Designing a minibinder against fructose PTS transporter subunit IIA

The target is fructose PTS transporter subunit IIA from Bacilli: MLEAQNILLGLHADSQERVIRAVVQRASEIGKINDVEKTIQAVLDREQESTTGFGKGVAIPHGKTDGVKEPVLMFAKLASAVEWKSLDDQPVDMLFMILVPDTAQSEHLQILAKLARRLMHQDFVDHLRDANSAESITSYIQEQLA

The starting minibinder is: MSEKQKEILNEIYNLAYKNAKSPELKELAKEAKEFIEKYGYIAELQGALIQISSGDYDEEESIKELKELLEEAKKEYQ

Folding the sequences together gives this model.
């Protein structure tokens, strides 16, 4: 589900929409997306219903659409924080994106739940902020979600 | 909380309440929202509400987790 190619470090984007677009585009480049624009719109539509900003500079944008070919978890660290609604009023510089097809089963939702729970802990967030490589990030997340 | 923060919380809560499938989870979501209103931002409670807002979550697991988070918050803030 998560491999080094799913990790974007130093992503340059100056808005929430451009962040979402860039991450979905990467998911498409690794072969997980059938319809890029449909998938981007599904994530934007979900974000408009209520924010996915967790606080502490973290967000979990997500979407469920037949524009997604296979379930995929993306992780991105932004070069500069971008505006994103959150209760602690901090902009977002780090995110997980969860994309699933309409036919997704509950097992993929369990990964989202585990991830959300881990994101509430500062040591998990700090480790991800301090990590410098896609490989170490991938290994850490796989270990923490196992 | 500022008026902006109250609006953000209400949007998250309303979606979580709508998407919660059981009366028990709906009441837990309401309790979490009220706790945040009284004591301010609590990342764990906000994260749980966002999770429920996704609409594709495990109802029993969400009930268990939110109960635990609320009990922990009560010990710390009450």
């Amino acid at each position: 589900m998560l491999e080094a190619q799913n990790i974007l470090l130093g992503l340059h984007a100056d808005s929430q929409e451009r962040v979402i677009r860039a991450v979905v585009q990467r998911a498409s480049e690794i072969g997980k997306i059938n319809d890029v624009e449909k998938t981007i719109q599904a994530v934007l539509d979900r974000e408009q219903e209520s924010t996915t900003g967790f606080g502490k500079g973290v967000a979990i944008p997500h979407g469920k659409t037949d524009g997604v070919k296979e379930p995929v978890l993306m992780f991105a660290k932004l070069a500069s924080a971008v505006e994103w609604k959150s209760l602690d009023d901090q902009p977002v510089d780090m995110l997980f994106m969860i994309l699933v097809p309409d036919t997704a089963q509950s097992e993929h939702l369990q990964i989202l739940a585990k991830l959300a729970r881990r994101l509430m802990h500062q040591d998990f967030v700090d480790h991800l902020r301090d990590a410098n490589s896609a490989e170490s990030i991938t290994s850490y997340i796989q270990e923490q979600l196992a | 909380m500022s008026e902006k923060q109250k609006e953000i919380l209400n949007e998250i809560y309303n979606l979580a309440y709508k998407n919660a499938k059981s009366p028990e989870l709906k009441e837990l979501a309401k309790e979490a929202k009220e706790f945040i209103e009284k004591y301010g931002y609590i990342a764990e409670l906000q994260g749980a509400l966002i999770q429920i807002s996704s609409g594709d979550y495990d109802e029993e697991e969400s009930i268990k987790e939110l109960k635990e988070l609320l009990e922990e918050a009560k010990k710390e803030y009450q």

All structures and binding outcomes here are computed predictions, not measurements.

Q: In predicted binding, is E11M/Y41F/E72Q an improvement or a regression over the starting sequence, our first working design?

A: A large regression. In the working design, E11 on helix 1 forms a salt bridge with target K85, loop residue Y41 hydrogen-bonds to the backbone of target F54, and E72 only grazes target R117. Methionine lacks the charge and phenylalanine the hydroxyl, but the variant cannot be placed reliably, so the cause stays uncertain.

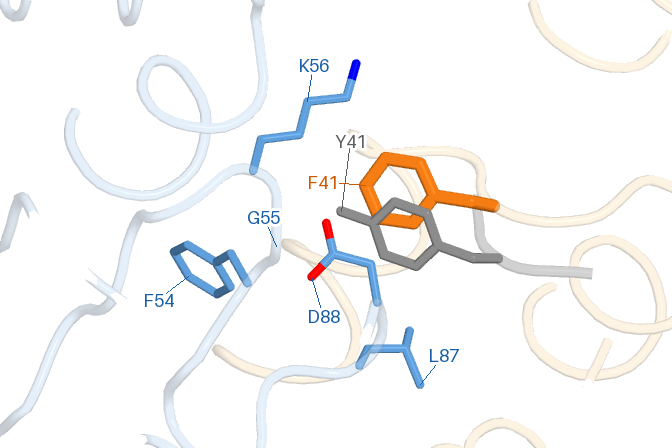
Y41F beside target F54, G55 and L87, with the old side chain gray, the new one orange and target residues blue. Here and below, any dashes link polar atoms that lie close in one sampled model; the text follows the consensus of the predictions, so the two can differ.

Q: Would E7K/A16S/P23E outcompete the working design for the target?

A: Plausibly not; they are predicted to be evenly matched. None of these binder positions, on helices 1 and 2, keeps a steady contact before or after substitution.

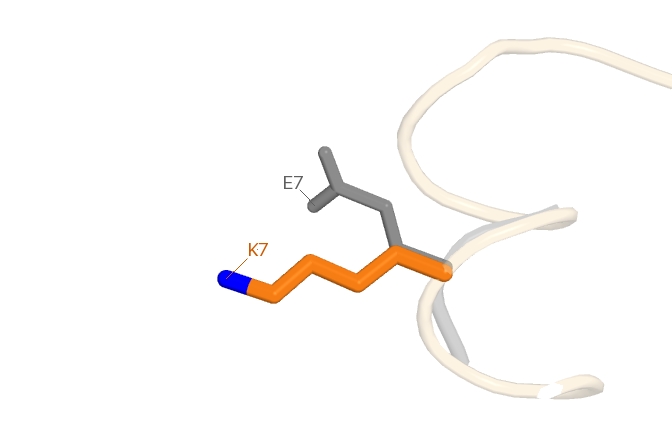
E7K, with no target residue near enough to draw.

Q: Does Y41H/Q46Y/S53A make this a weaker binder?

A: Yes, it is predicted to be weaker. Binder Y41 and Q46 normally hydrogen-bond to the target backbone at F54 and G53, while binder S53 makes only slight contact. Disturbing that hold on the target loop may matter, but there is no dependable model of the new complex.

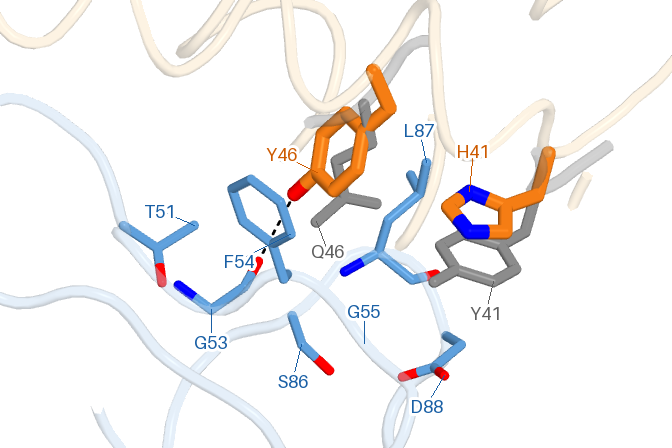
Q46Y and Y41H near target G53, F54 and L87.

Q: Is I8T/L9Y an improvement or a regression over the working design?

A: A large predicted regression. On helix 1, I8 lies against target K85, S86 and L87, and L9 also meets that leucine. A small polar threonine beside a bulky tyrosine may spoil this hydrophobic fit, though no trustworthy placement emerges to show it.

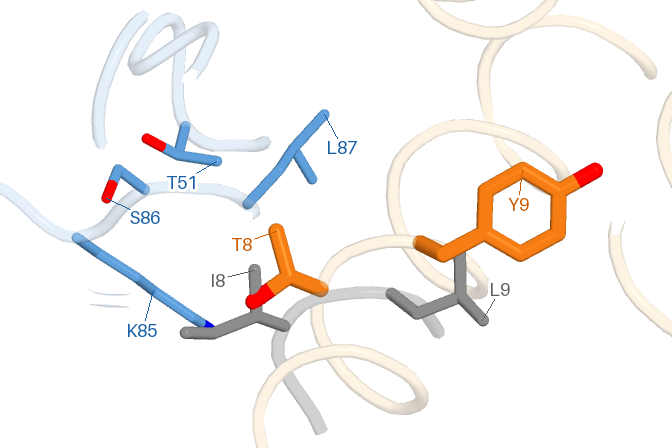
I8T and L9Y near target K85, S86 and L87.

Q: Would N19Y/Y41F/L69I outcompete the working design?

A: Plausibly not; the predictions put them level. Binder F41 gives up the backbone hydrogen bond but rests against target G55, L87 and D88, while binder Y19 and I69 only skim the surface. Since Y41F is tolerated here, it probably does not explain the first design's collapse by itself.

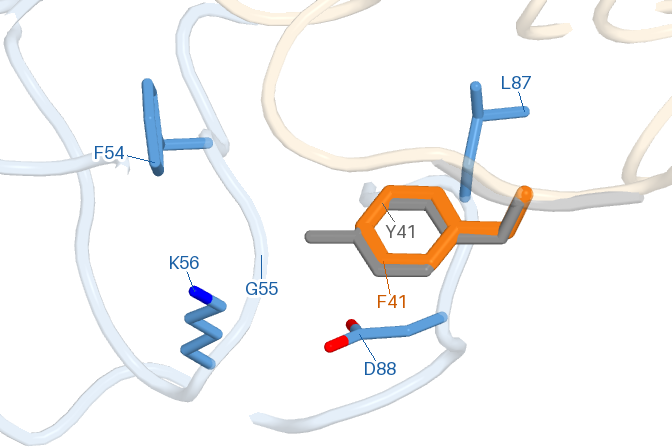
Y41F near target G55, L87 and D88.

Q: Does I50W/Q51V/E65D/E68N weaken binding?

A: No, predicted binding is about unchanged. On helix 3, the larger W50 adds target H62, L112 and a hydrogen bond to the T51 backbone, while binder V51 retains only target A113. The salt bridge to target R117 passes from binder position 68 to D65. Binder Y41 and Q46 lose their bonds to the target backbone, so gains and losses may cancel.

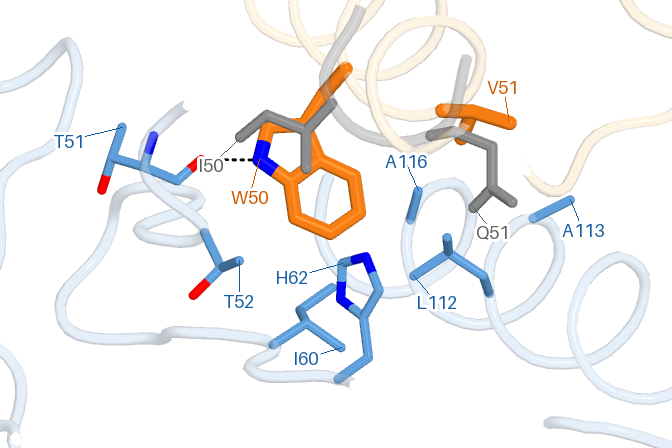
I50W and Q51V near target T51, H62, L112 and A113.

Q: For binding, is E44L/Q51D/S53Q/D56E an improvement or a regression?

A: Neither; it is predicted to perform on par. Binder L44 covers target A116, R117 and M120, and binder Q53 hydrogen-bonds to target R46 and S50. Meanwhile D51 loses target A113, and E56 preserves the salt bridge to target K64. The added contacts bring no evident benefit.

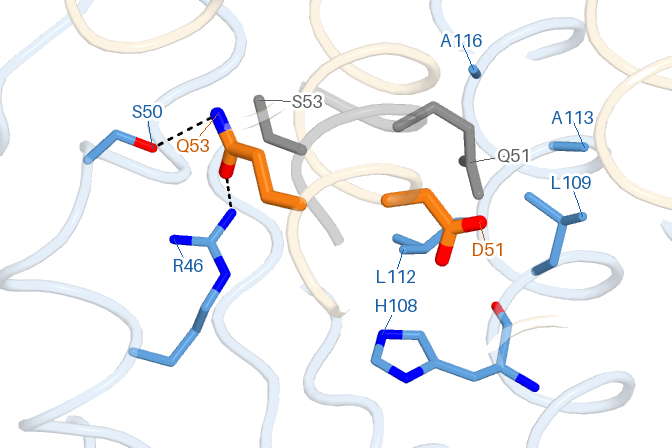
Q51D and S53Q near target R46, S50 and L112.

Q: Would Q5R/E44P/Q46Y outcompete the working design?

A: Plausibly not; they look evenly matched in the models. Binder R5 adds a salt bridge to target D89, and Y46 keeps the bond to target G53 while adding one to the L87 backbone. Perhaps offsetting this, P44 nearly leaves target M120 and D56 loses target K64. The starting sequence remains the working design.

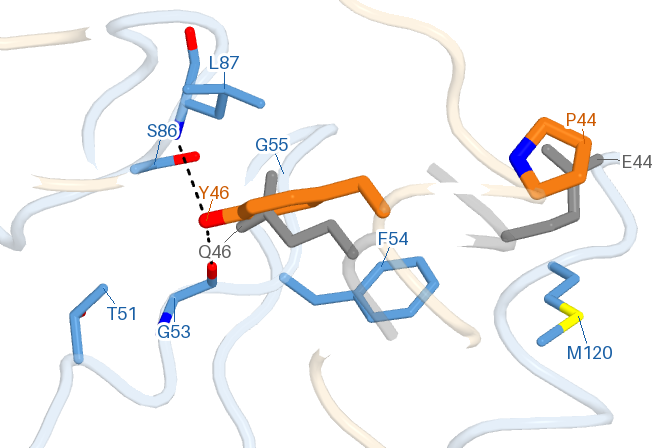
Q46Y and E44P near target G53, L87 and M120.

Q: Does Q5H/I8F/S53T make this a weaker binder?

A: Yes, weaker by prediction, and with no reliable bound structure. Binder Q5 originally hydrogen-bonds to the backbone of target L87, I8 sits against the same loop, and S53 is peripheral. A rigid ring at position 8 may fit poorly, but its effect is not isolated.

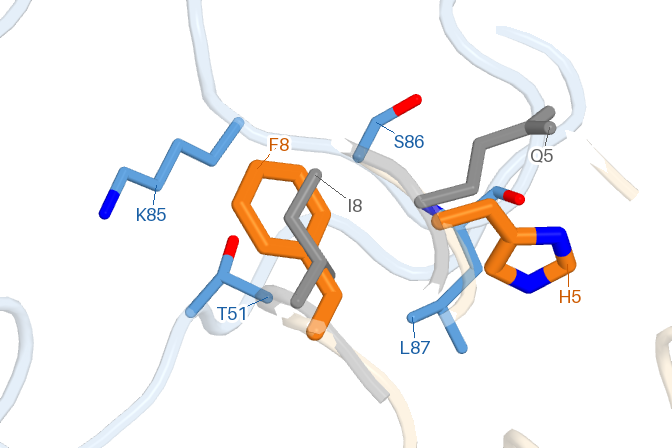
I8F and Q5H near target K85, S86 and L87.

Q: Is G47V/D56I/E65F an improvement or a regression over the working design?

A: A predicted improvement, and it becomes the working design. Where glycine offered almost nothing, V47 on helix 3 meets target F54 and A116. Loop residue I56 trades the salt bridge with target K64 for packing against V100 and L109. On helix 4, F65 covers target A116 and R117, where glutamate hardly reached. Burying more nonpolar surface is the likely shared benefit.

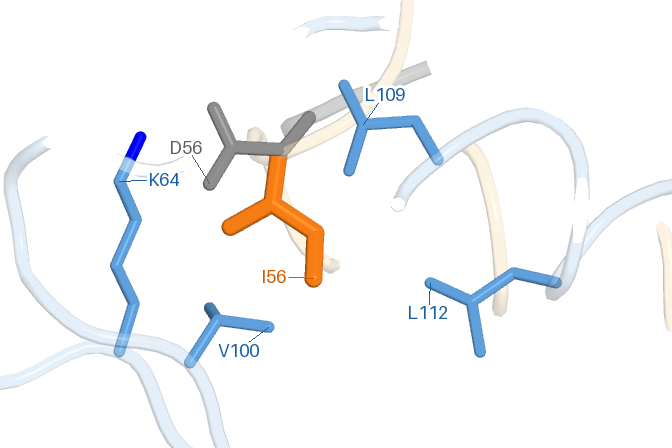
D56I near target K64, V100 and L109.

Q: Would E44P/Q46Y/I56D/F65E outcompete the working design?

A: No, it is predicted to lose by a wide margin, with no credible placement. Binder positions 56 and 65 return to acids, presumably undoing their new hydrophobic packing. E44P and Q46Y on helix 3 were tolerated alongside Q5R, which points suspicion toward the reversions.

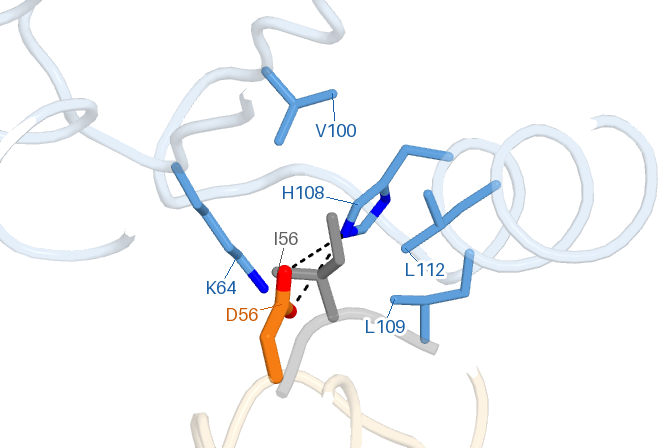
I56D near target K64, V100 and L109.

Q: Does I36V/A43L/I56L weaken binding?

A: Yes, computed binding is weaker. Binder V36 loses a faint touch on target L87, L43 settles against target K56, and L56 shifts from target V100 and L109 to H62, I98 and L112. Binder Q5 and Y41 also lose packing. Every substitution stays hydrophobic, so shape seems to matter too.

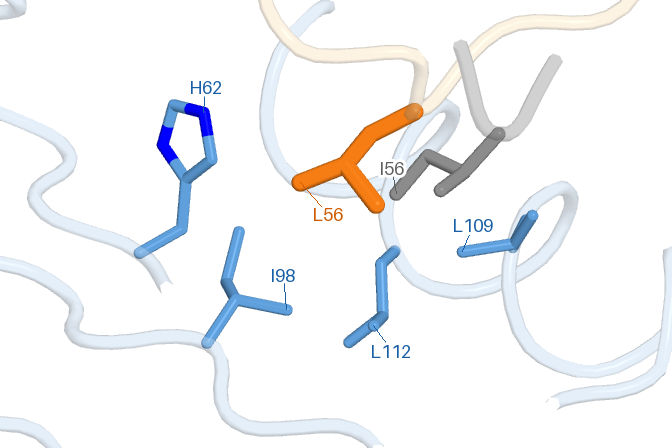
I56L near target H62, I98 and L112, with the old binder overlaid on the new pose.

Q: In terms of binding, is L15F/Q46D/E61P an improvement or a regression?

A: A predicted regression. Binder F15 adds contact with target S50, and P61 loses only a marginal contact. D46 stays beside target F54 and L87 but drops the hydrogen bond to the G53 backbone. Unlike glutamine, aspartate cannot donate to a backbone carbonyl, and its charge may be costly among nonpolar neighbors.

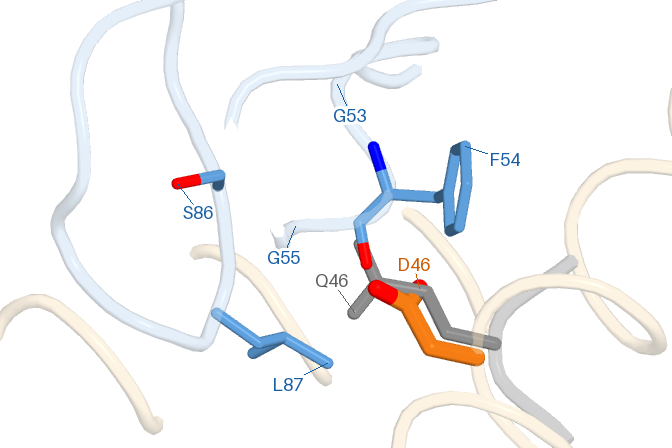
Q46D near target G53, F54 and L87.

Q: Would K4I/E11D/E44K outcompete the working design?

A: No, it is expected to lose. Helix 1 gives up its salt bridges: I4 no longer engages target D89, and the shorter D11 lies against target S50 instead of pairing with K85. Binder K44 still meets target M120, so the lost charge pairs are the likelier cause.

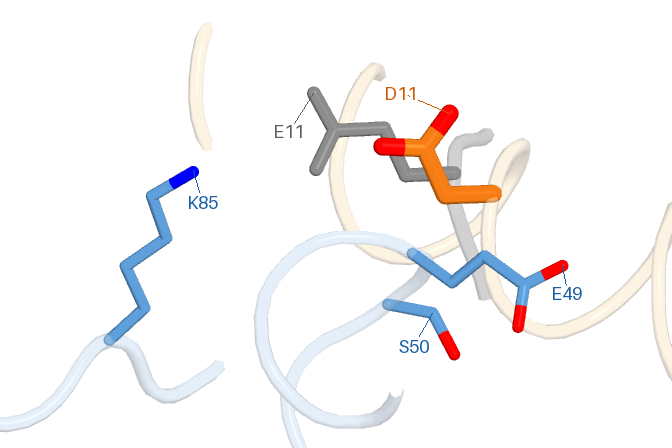
E11D near target E49, S50 and K85.

Q: Does A43M/V47R make this a weaker binder?

A: No, it is predicted to be a stronger one, and both substitutions enter the working design. Binder M43 reaches target K56, which alanine only brushed. R47 lies along target F54 and M120 and hydrogen-bonds to target Q122 and the backbones of F54, G55 and L119. Arginine's long stem and polar tip seem to suit this mixed surface, even though binder Y41 loses its hold on target F54 and G55.

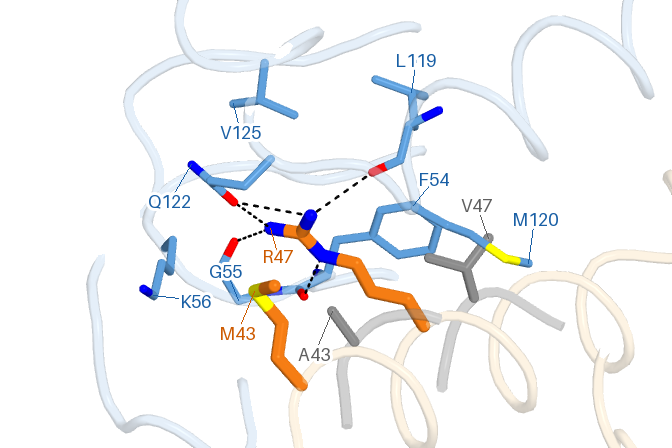
V47R and A43M near target F54, G55, K56, L119 and Q122.

Q: Is I8V/M43A/Q46N an improvement or a regression over the working design?

A: A regression in the predictions. Binder V8 keeps its partners, A43 loses target K56, and N46 bonds to the backbone of target F54 instead of G53. Binder R47 also loses its bonds to target F54 and G55. M43 may help seat the arginine, but this design cannot separate the causes.

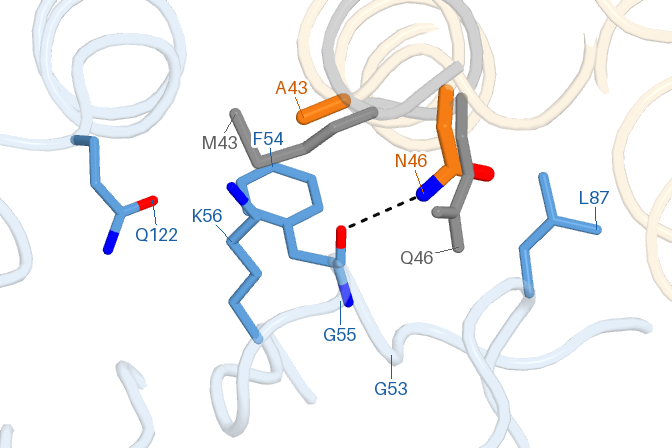
Q46N and M43A near target G53, F54 and K56.

Q: Would R47V/I56N outcompete the working design?

A: No, the prediction is that it would lose. Binder V47 touches target F54 and A116 but cannot replace arginine's hydrogen bonds. Polar N56 meets only target L109, whereas I56 in the working design meets target I98, L112 and A113. Binder Y41 recovers its bond to the target backbone, apparently without making up the difference.

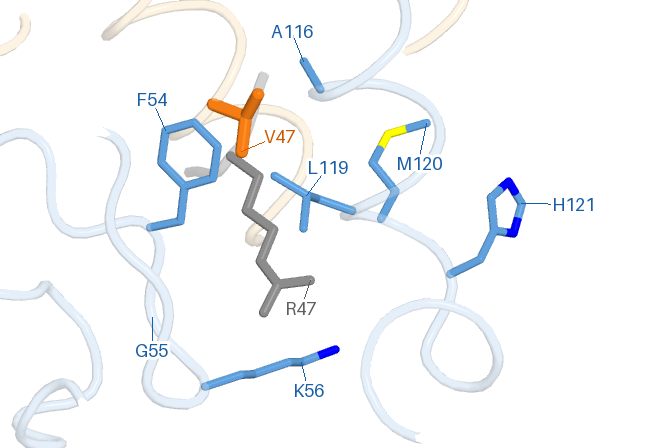
R47V near target F54, G55, A116 and L119.

Q: Does Q46N/Q51Y/Y57F/F65M weaken binding?

A: No, predicted binding is stronger, and these substitutions are kept. Binder Y51 exchanges a bond to the backbone of target A113 for broader packing across A116, R117 and M120. Loop residue F57 settles onto target L112, A113 and A116, where tyrosine barely made contact, and M65 retains target R117 and M120. N46 again bonds to the backbone of target F54, now with binder R47's bonds intact. Better aromatic coverage of the target helix plausibly explains the gain.

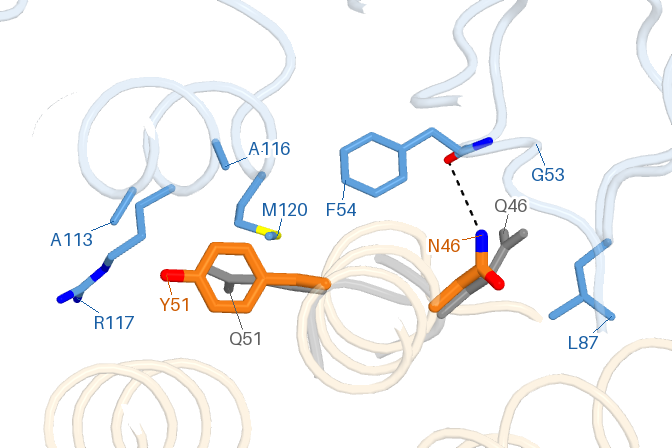
Q51Y and Q46N near target F54, L87, A116, R117 and M120.

The best design overall carries A43M/Q46N/G47R/Q51Y/D56I/Y57F/E65M and is predicted to bind far better than the start, with a confidently modelled interface: MSEKQKEILNEIYNLAYKNAKSPELKELAKEAKEFIEKYGYIMELNRALIYISSGIFDEEESIKMLKELLEEAKKEYQ

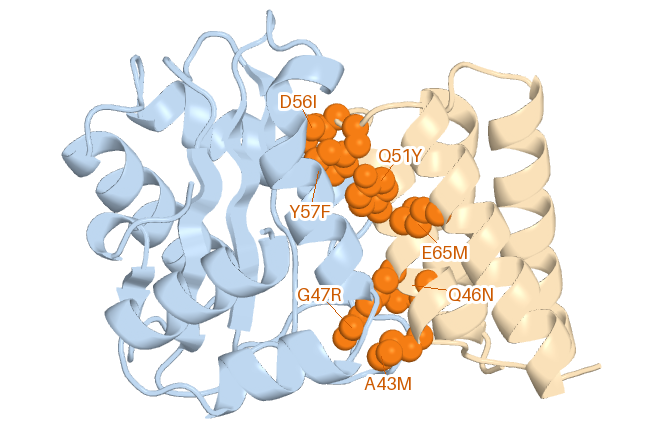
The final complex, with the target pale blue, the binder pale orange and side chains that differ from the start as orange spheres.

What does this target want from a binder? Because substitutions came in groups, individual roles are inferences. The predictions favor hydrophobic coverage of the target helix from L112 to M120, using aromatic rings at binder positions 51 and 57 and methionine or phenylalanine at 65, with isoleucine at 56 near target H62 and V100. Along the target loop from G53 to K56, they favor arginine at binder position 47, methionine at 43 and a neutral hydrogen-bond donor at 46.

They also favor preserving the binder's aliphatic I8 and L9 against target L87, flanked by salt bridges from binder K4 and E11 to target D89 and K85. They disfavor designs that break those pairs, put rings at binder positions 8 or 9, place an acid at 46, shorten 43 or 47, or replace I56, even with leucine. Extra contacts alone do not guarantee better predicted binding, particularly when they displace existing ones.